# A helical minibinder on a glutamine amidotransferase domain

The surface covered by the binder ran from a helix near the target's C-terminus, across neighbouring strands, to its N-terminal segment. The target was a type 1 glutamine amidotransferase domain-containing protein from *Tetragenococcus koreensis*, possibly just one domain of it.

Target sequence: YLVFVDYYSTGELTCFLFSETKKDASDFSPTSYIIEPVNADDYCGIYYTGGHGVMWDFPNNSALEKISLQIYQNNGYVMSVCHGIAGLLFIKDENGQYFVKDKKITGFTTTEEYLSGKSSVVPFFNEKIAEKHGAQFVKKRAFKSFAVQDGLIITGQNPFSARSVAQKFLENV

Starting minibinder, 82 residues: GRRSRRRSIRARIIQLIMEFSDFMQAYGDSPYVREAVRMLLSGDLEGLERFVERRLRNETNPIVRAFLRDFLPQVRRLRRLR

A model of the two together, with the target as the first chain:
């Protein structure tokens, strides 16, 4: 799910949760159309939540890519936690370069996938894709709370890191 | 000041939404998350407290129970600050 944060532009807290349909042969979900009506100019942040299911829904999603780049270009925050990093890993900017190139980021680690028993079912390992796409992937011990900020990008390693991501965001706004 | 307190309450609400959404999504409970976030955004902290208490009576997953038991005092504290 996605959380759009409109904390500053209107003076009101606005937060939306959007469910993305998996790429597999599930029946269509109206939630994939909800993303397109979202006006990126109304939000100061986007937060990609975790869960293994997002690893099929977030990558190569042109609507999510467009909204995230627009928020970022407007000095908004692009944030993720856990598997939500998959939403950032495949974004390409207008020059065709990976958004995460040369960024310090974290997300659900290869070790955490093995310890959760999901290593044989996930479509990729976040850590390996991040490095392949030119990011500096940083991590702590499995399931330790850990978040890292690189400018407008704030990422948390695992579900126990969500508070730390939120705190880093709120310190800057 | 009063403005600083309002910003602290709003910041706490944002933190609770992000923390709750991510944790409960990791355990695959989207309808529960949507309803809880709706209560947070509308300021229905009394309804949210009851909603979490009701979930705790029926939840069997010990990881989810531990999270909700930690979450509930944060909702109660926010009610008292309001």
């Amino acid at each position: 799910y996605l959380v759009f944060v409109d904390y500053y532009s209107t003076g009101e807290l606005t937060c939306f949760l959007f469910s993305e349909t998996k790429k597999d042969a599930s029946d269509f979900s109206p939630t994939s159309y909800i993303i397109e009506p979202v006006n990126a100019d109304d939000y100061c942040g986007i937060y990609y939540t975790g869960g293994h299911g997002v690893m099929w829904d977030f990558p190569n999603n042109s609507a999510l890519e467009k909204i995230s780049l627009q928020i970022y270009q407007n000095n908004g925050y692009v944030m993720s936690v856990c598997h939500g990093i998959a939403g950032l890993l495949f974004i390409k900017d207008e020059n065709g370069q990976y958004f995460v190139k040369d960024k310090k980021i974290t997300g659900f680690t290869t070790t955490e996938e093995y310890l959760s028993g999901k290593s044989s079912v996930v479509p990729f390992f976040n850590e390996k894709i991040a490095e392949k796409h030119g990011a500096q992937f940083v991590k702590k011990r499995a399931f330790k709370s850990f978040a890292v900020q690189d400018g407008l990008i704030i990422t948390g390693q695992n579900p126990f890191s969500a508070r730390s991501v939120a705190q880093k965001f709120l310190e800057n706004v | 000041g009063r403005r600083s307190r309002r910003r602290s309450i709003r910041a706490r609400i944002i933190q609770l939404i992000m923390e709750f959404s991510d944790f409960m999504q990791a355990y695959g409970d989207s309808p529960y998350v949507r309803e809880a976030v709706r209560m947070l955004l509308s300021g229905d902290l009394e309804g949210l407290e009851r909603f979490v208490e009701r979930r705790l009576r029926n939840e069997t997953n010990p990881i989810v129970r531990a999270f909700l038991r930690d979450f509930l005092p944060q909702v109660r504290r926010l009610r008292r600050l309001r």

Every structure and binding outcome here was computed, and none was measured. Each round mutated the running best and was judged against it.

## Along the binder's first helix

In round 1, Glu19→Leu was predicted to be severely damaging. The binder's glutamate had formed a salt bridge with target Arg163, and with leucine no reliable pose emerged. Removing the arginine's charged partner was the likely cause.

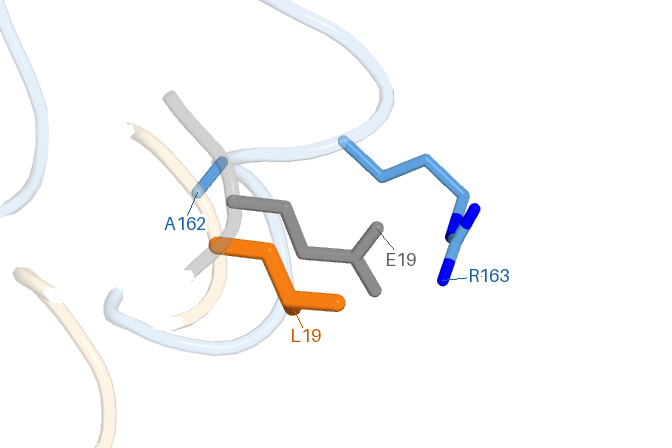
Glu19→Leu near target Ala162 and Arg163, with the old side chain gray, the new one orange and target residues blue. In every panel, a dashed line is a polar contact in that particular model; only those that persist from model to model count as bonds in the text.

Ser21→Gly, in round 2, was predicted to be tolerated. Serine had only grazed target Leu17 and Thr49, and glycine, in a shifted pose, only grazed target Tyr1. Apparently little depended on this side chain, and serine stayed.

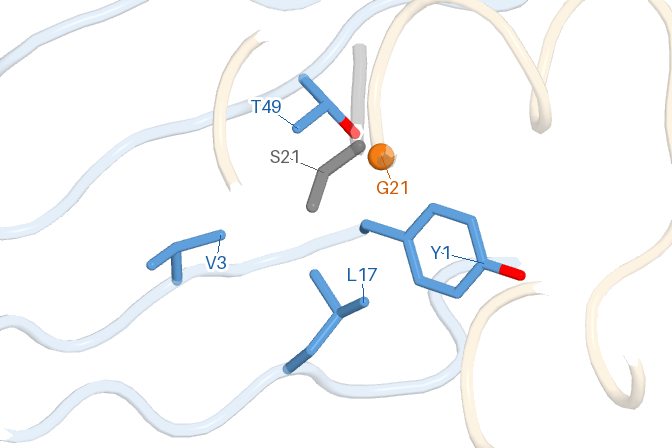
Ser21→Gly with target Tyr1, Val3, Leu17 and Thr49.

Round 3's Ala11→Ile gave a poorer predicted binder. Alanine had rested against target Leu170, whereas the mutant had no dependable pose. Isoleucine's β-branch may have fitted the helix poorly, but no contacts were available to confirm this.

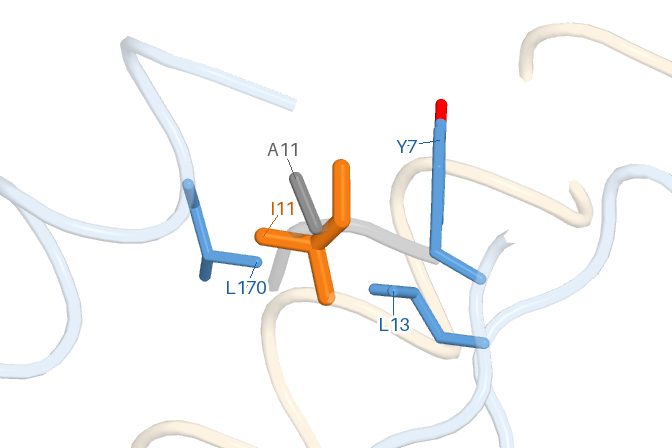
Ala11→Ile with target Tyr7, Leu13 and Leu170.

Ile14→Phe underperformed in silico in round 4. Isoleucine had lain against target Tyr7, Leu13 and Leu170. The ring kept Leu13 but traded the others for Val5, Ala166 and Phe169 as the pose moved, suggesting that its bulk displaced the helix.

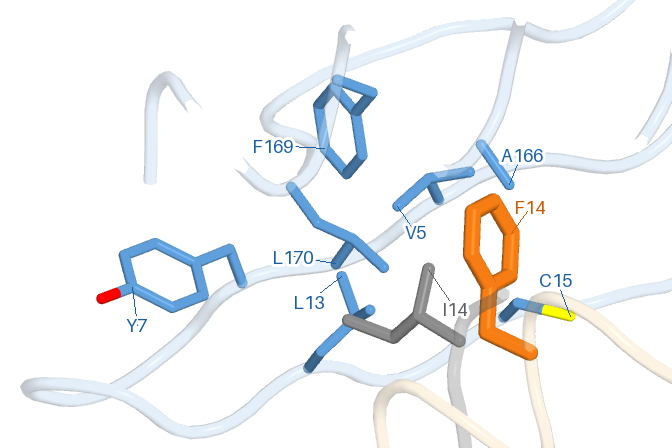
Ile14→Phe with target Tyr7, Leu13, Phe169 and Leu170.

## Around target Pro159 and Phe160

Round 5 introduced Phe23→Val, which was predicted to boost binding. Phenylalanine had packed against target Phe160, while valine merely brushed it and Pro159. However, binder Tyr27 and Ile63 now reached Phe160, and binder Asp22 hydrogen-bonded to target Tyr47. The smaller residue probably let its neighbours settle closer. This became the running best.

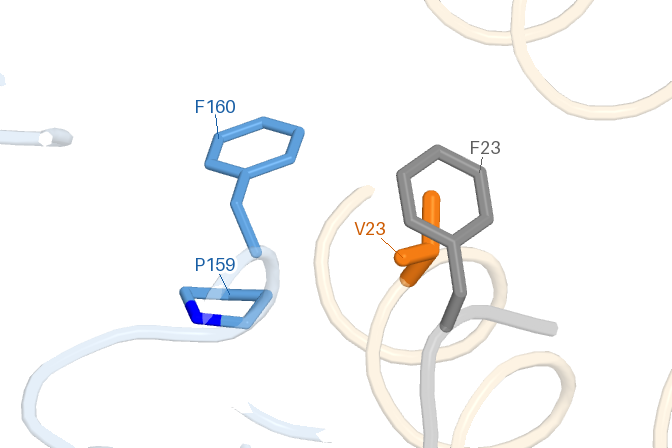
Phe23→Val with target Pro159 and Phe160.

With Ala26→Tyr in round 6, the design was predicted to bind more tightly, and the mutation was kept. Alanine had touched only target Pro159; tyrosine also reached His83, Phe108 and Phe143, plausibly filling vacant space among these rings. Binder Val23 also closed on target Phe160, and binder Gln25 hydrogen-bonded to the target's Gly50 backbone.

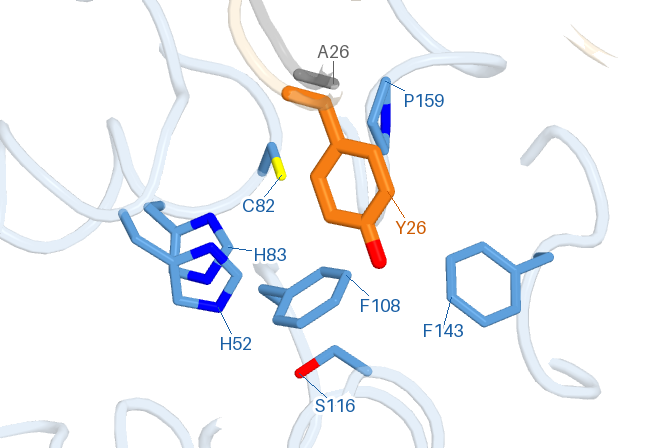
Ala26→Tyr with target His83, Phe108, Phe143 and Pro159.

## Target Arg163 and the first helix's hydrophobic face

Glu19→Gln was predicted to diminish binding in round 7. Glutamine still lay against target Arg163 but could not form the salt bridge. Because it is nearly glutamate's shape, this result and the earlier leucine both pointed to a need for negative charge.

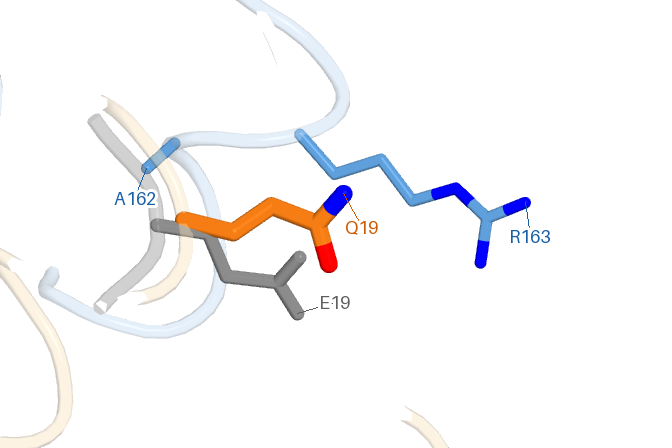
Glu19→Gln with target Ala162 and Arg163.

Predicted binding was essentially unchanged by Ile13→Val in round 8. In these models neither side chain made lasting contact with the target, so the lost methyl group presumably mattered little. Isoleucine remained.

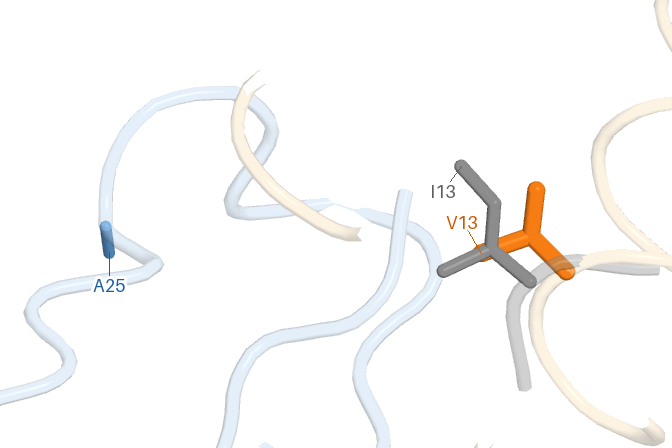
Ile13→Val with target Ala25.

Round 9 combined Ala11→Phe/Ile17→Thr, a pair predicted to be tolerated but not adopted. Binder Phe11 kept target Leu170 and added Val173, while binder Thr17 kept target Phe16 and lost Leu2. A gain may have offset a loss, although neither mutation was tested alone. Size by itself evidently did not explain the earlier result at position 11.

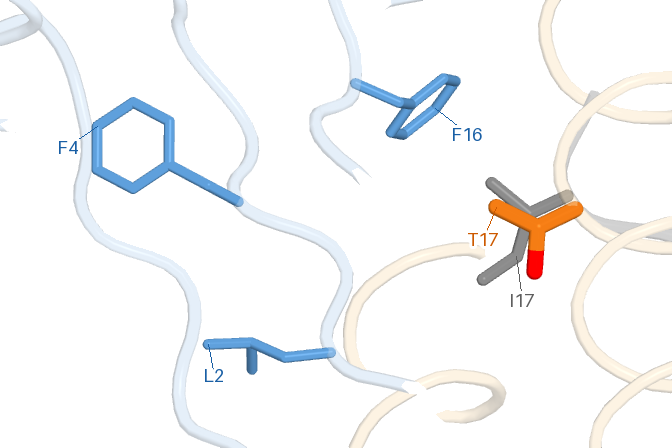
Ile17→Thr with target Leu2, Phe4 and Phe16.

## The target's strands and adjoining loops

Ser21→Met/Asp22→Val, in round 10, was predicted to bind more weakly. Binder position 21 moved from target Phe16 to Leu17. Aspartate had hydrogen-bonded to target Tyr47 and the Gly50 backbone, whereas valine only packed against Val81 and Pro159. The pose shifted, pulling binder Val23 away from target Pro159 and Phe160. Either new side chain could have disturbed the fit.

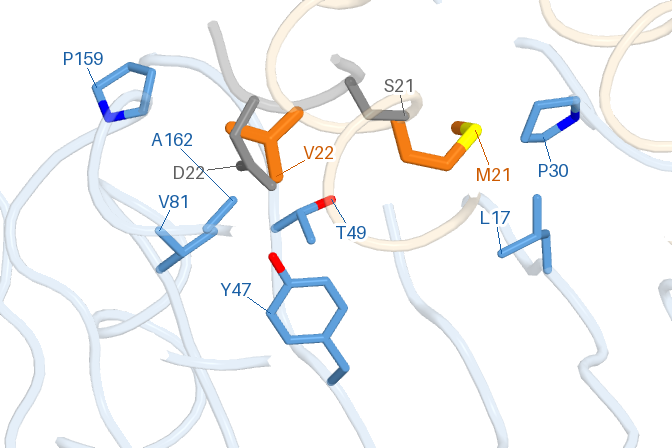
Ser21→Met/Asp22→Val with target Leu17, Tyr47, Val81 and Pro159.

In round 11, Val37→Phe on the binder's second helix made a far poorer predicted binder. Valine had contacted target Phe4, while the ring met Leu17 instead. Binder Asp22 lost target Thr49, and binder Gln25 lost its bond to the Gly50 backbone. The extra bulk may have unsettled packing beyond its own site.

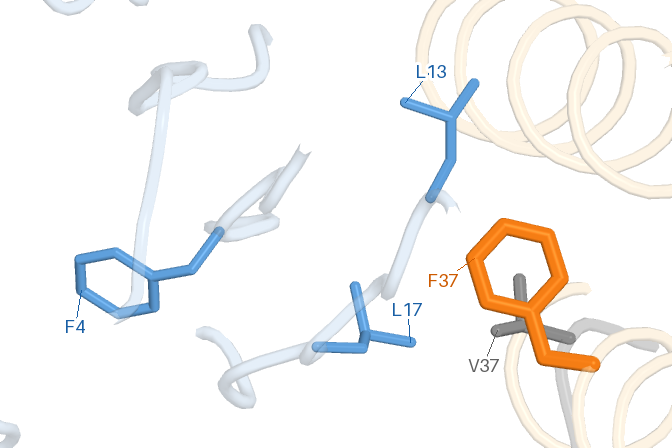
Val37→Phe with target Phe4, Leu13 and Leu17.

Round 12's Gln15→Glu/Asp22→Ala outperformed the running best in silico and replaced it. Binder Glu15 kept target Ala166, left Arg163 and hydrogen-bonded to Gln167. Alanine gave up aspartate's hydrogen bonds and only skimmed the target, and binder Gln25 lost its bonds to target Thr49 and Gly50. In exchange, binder Met18 gained a backbone hydrogen bond to target Tyr47 and packing against Met79, while binder Tyr26 reached target Cys82. Removing a charge beside nonpolar target Val81 and Ala162, without adding bulk, may have eased the fit.

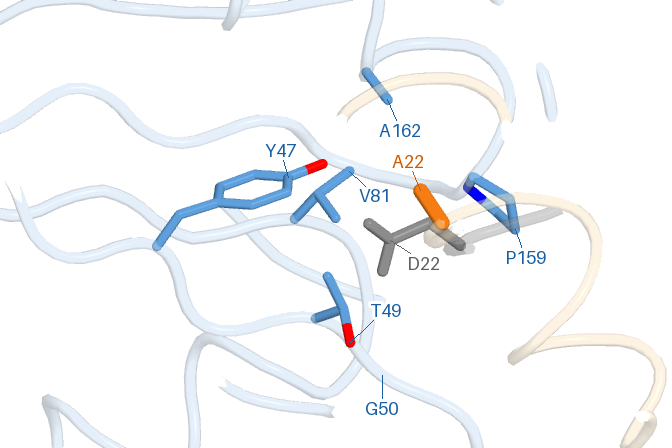
Asp22→Ala with target Tyr47, Gly50, Val81 and Ala162.

## The target's C-terminal helix and a binder loop

Met18→Phe was predicted to be neutral in round 13, so methionine stayed. Both side chains packed against target Phe18, Tyr47, Met79, Val165, Ala166 and Phe169, with the same backbone hydrogen bond. This pocket seemed to accept either large hydrophobic residue. Binder Glu15 exchanged its bond to target Gln167 for contact with Leu170.

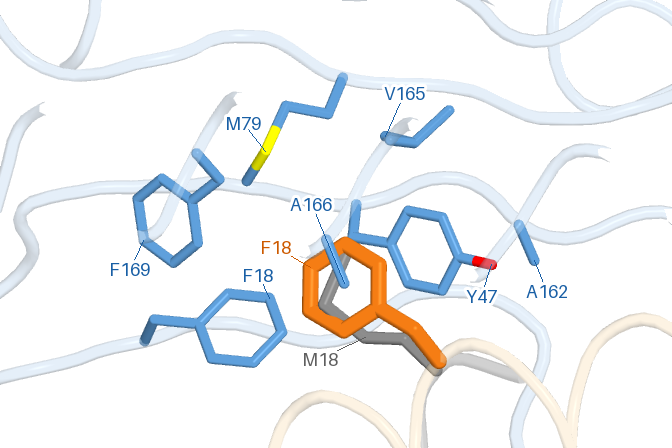
Met18→Phe with target Phe18, Tyr47, Met79 and Phe169.

Round 14's reversion, Glu15→Gln, was predicted to be tolerated. Glutamine kept target Ala166 but lacked the Gln167 hydrogen bond, and binder Met18 slipped off target Met79. Since this variant retained Ala22, the gain in round 12 probably came mainly from Asp22→Ala. The running best kept Glu15.

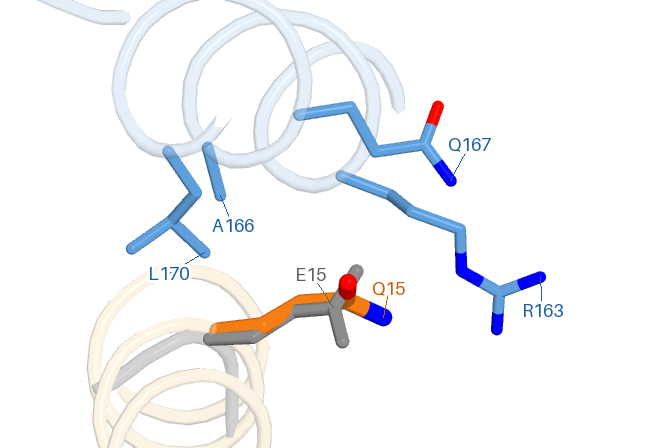
Glu15→Gln with target Arg163, Ala166, Gln167 and Leu170.

Met18→Phe/Gly43→Glu performed about as well in silico as the running best in round 15, and was not retained. The ring again reproduced methionine's contacts, while binder position 43, in a loop, held no steady contact before or after. Binder Glu15's bond to target Gln167 and binder Val37's contact with target Leu13 disappeared without evident net cost.

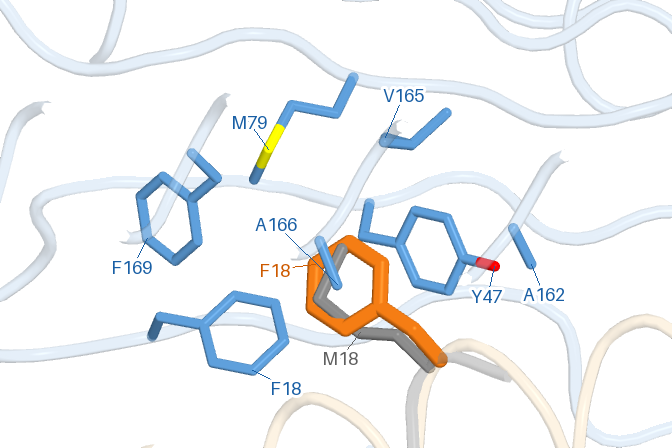
Met18→Phe with target Tyr47, Met79, Val165 and Phe169.

Alone in round 16, Gly43→Glu left predicted binding much the same. Neither residue engaged the target, so the added charge presumably faced solvent. Glycine remained.

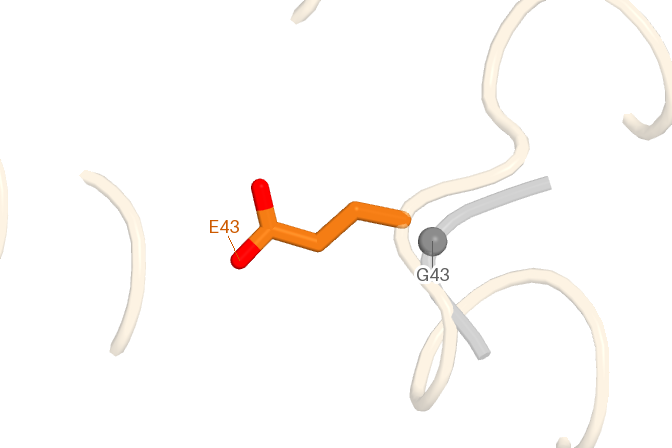
Gly43→Glu, with no target residue close enough to draw.

## What the surface favored

The best design came from round 12 and carried Gln15→Glu/Asp22→Ala/Phe23→Val/Ala26→Tyr. It was a far better predicted binder than the start, with a confidently modelled interface.

Final sequence: GRRSRRRSIRARIIELIMEFSAVMQYYGDSPYVREAVRMLLSGDLEGLERFVERRLRNETNPIVRAFLRDFLPQVRRLRRLR

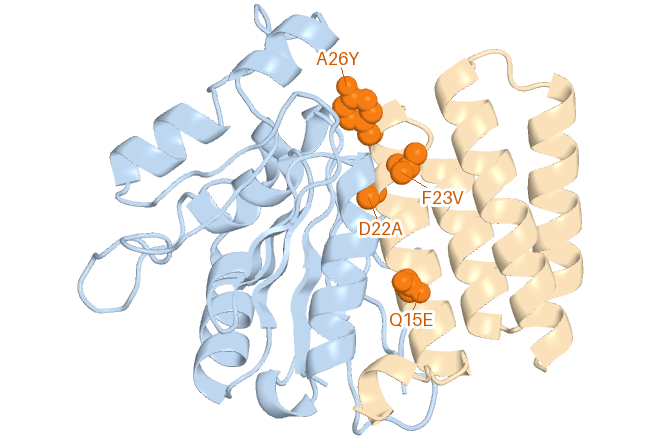
The final complex, with the target pale blue, the binder pale orange and side chains differing from the start as orange spheres.

The predictions favored an interface carried by the binder's first helix. Its main features were a large hydrophobic residue, methionine or phenylalanine, at position 18, glutamate at 19 facing target Arg163, and tyrosine at 26 among target His83, Phe108 and Phe143. From the fourth helix, binder Asp70 and Gln74 also engaged Arg163.

Around these anchors, the models preferred modest side chains: alanine at binder position 22, valine at 23 and 37, and isoleucine at 14. The substitutions tried alone at 13, 15, 21 and 43 made little difference. The predictions argued against removing the charge at 19, placing isoleucine at 11, combining methionine at 21 with valine at 22, or putting phenylalanine at 14, 23 or 37.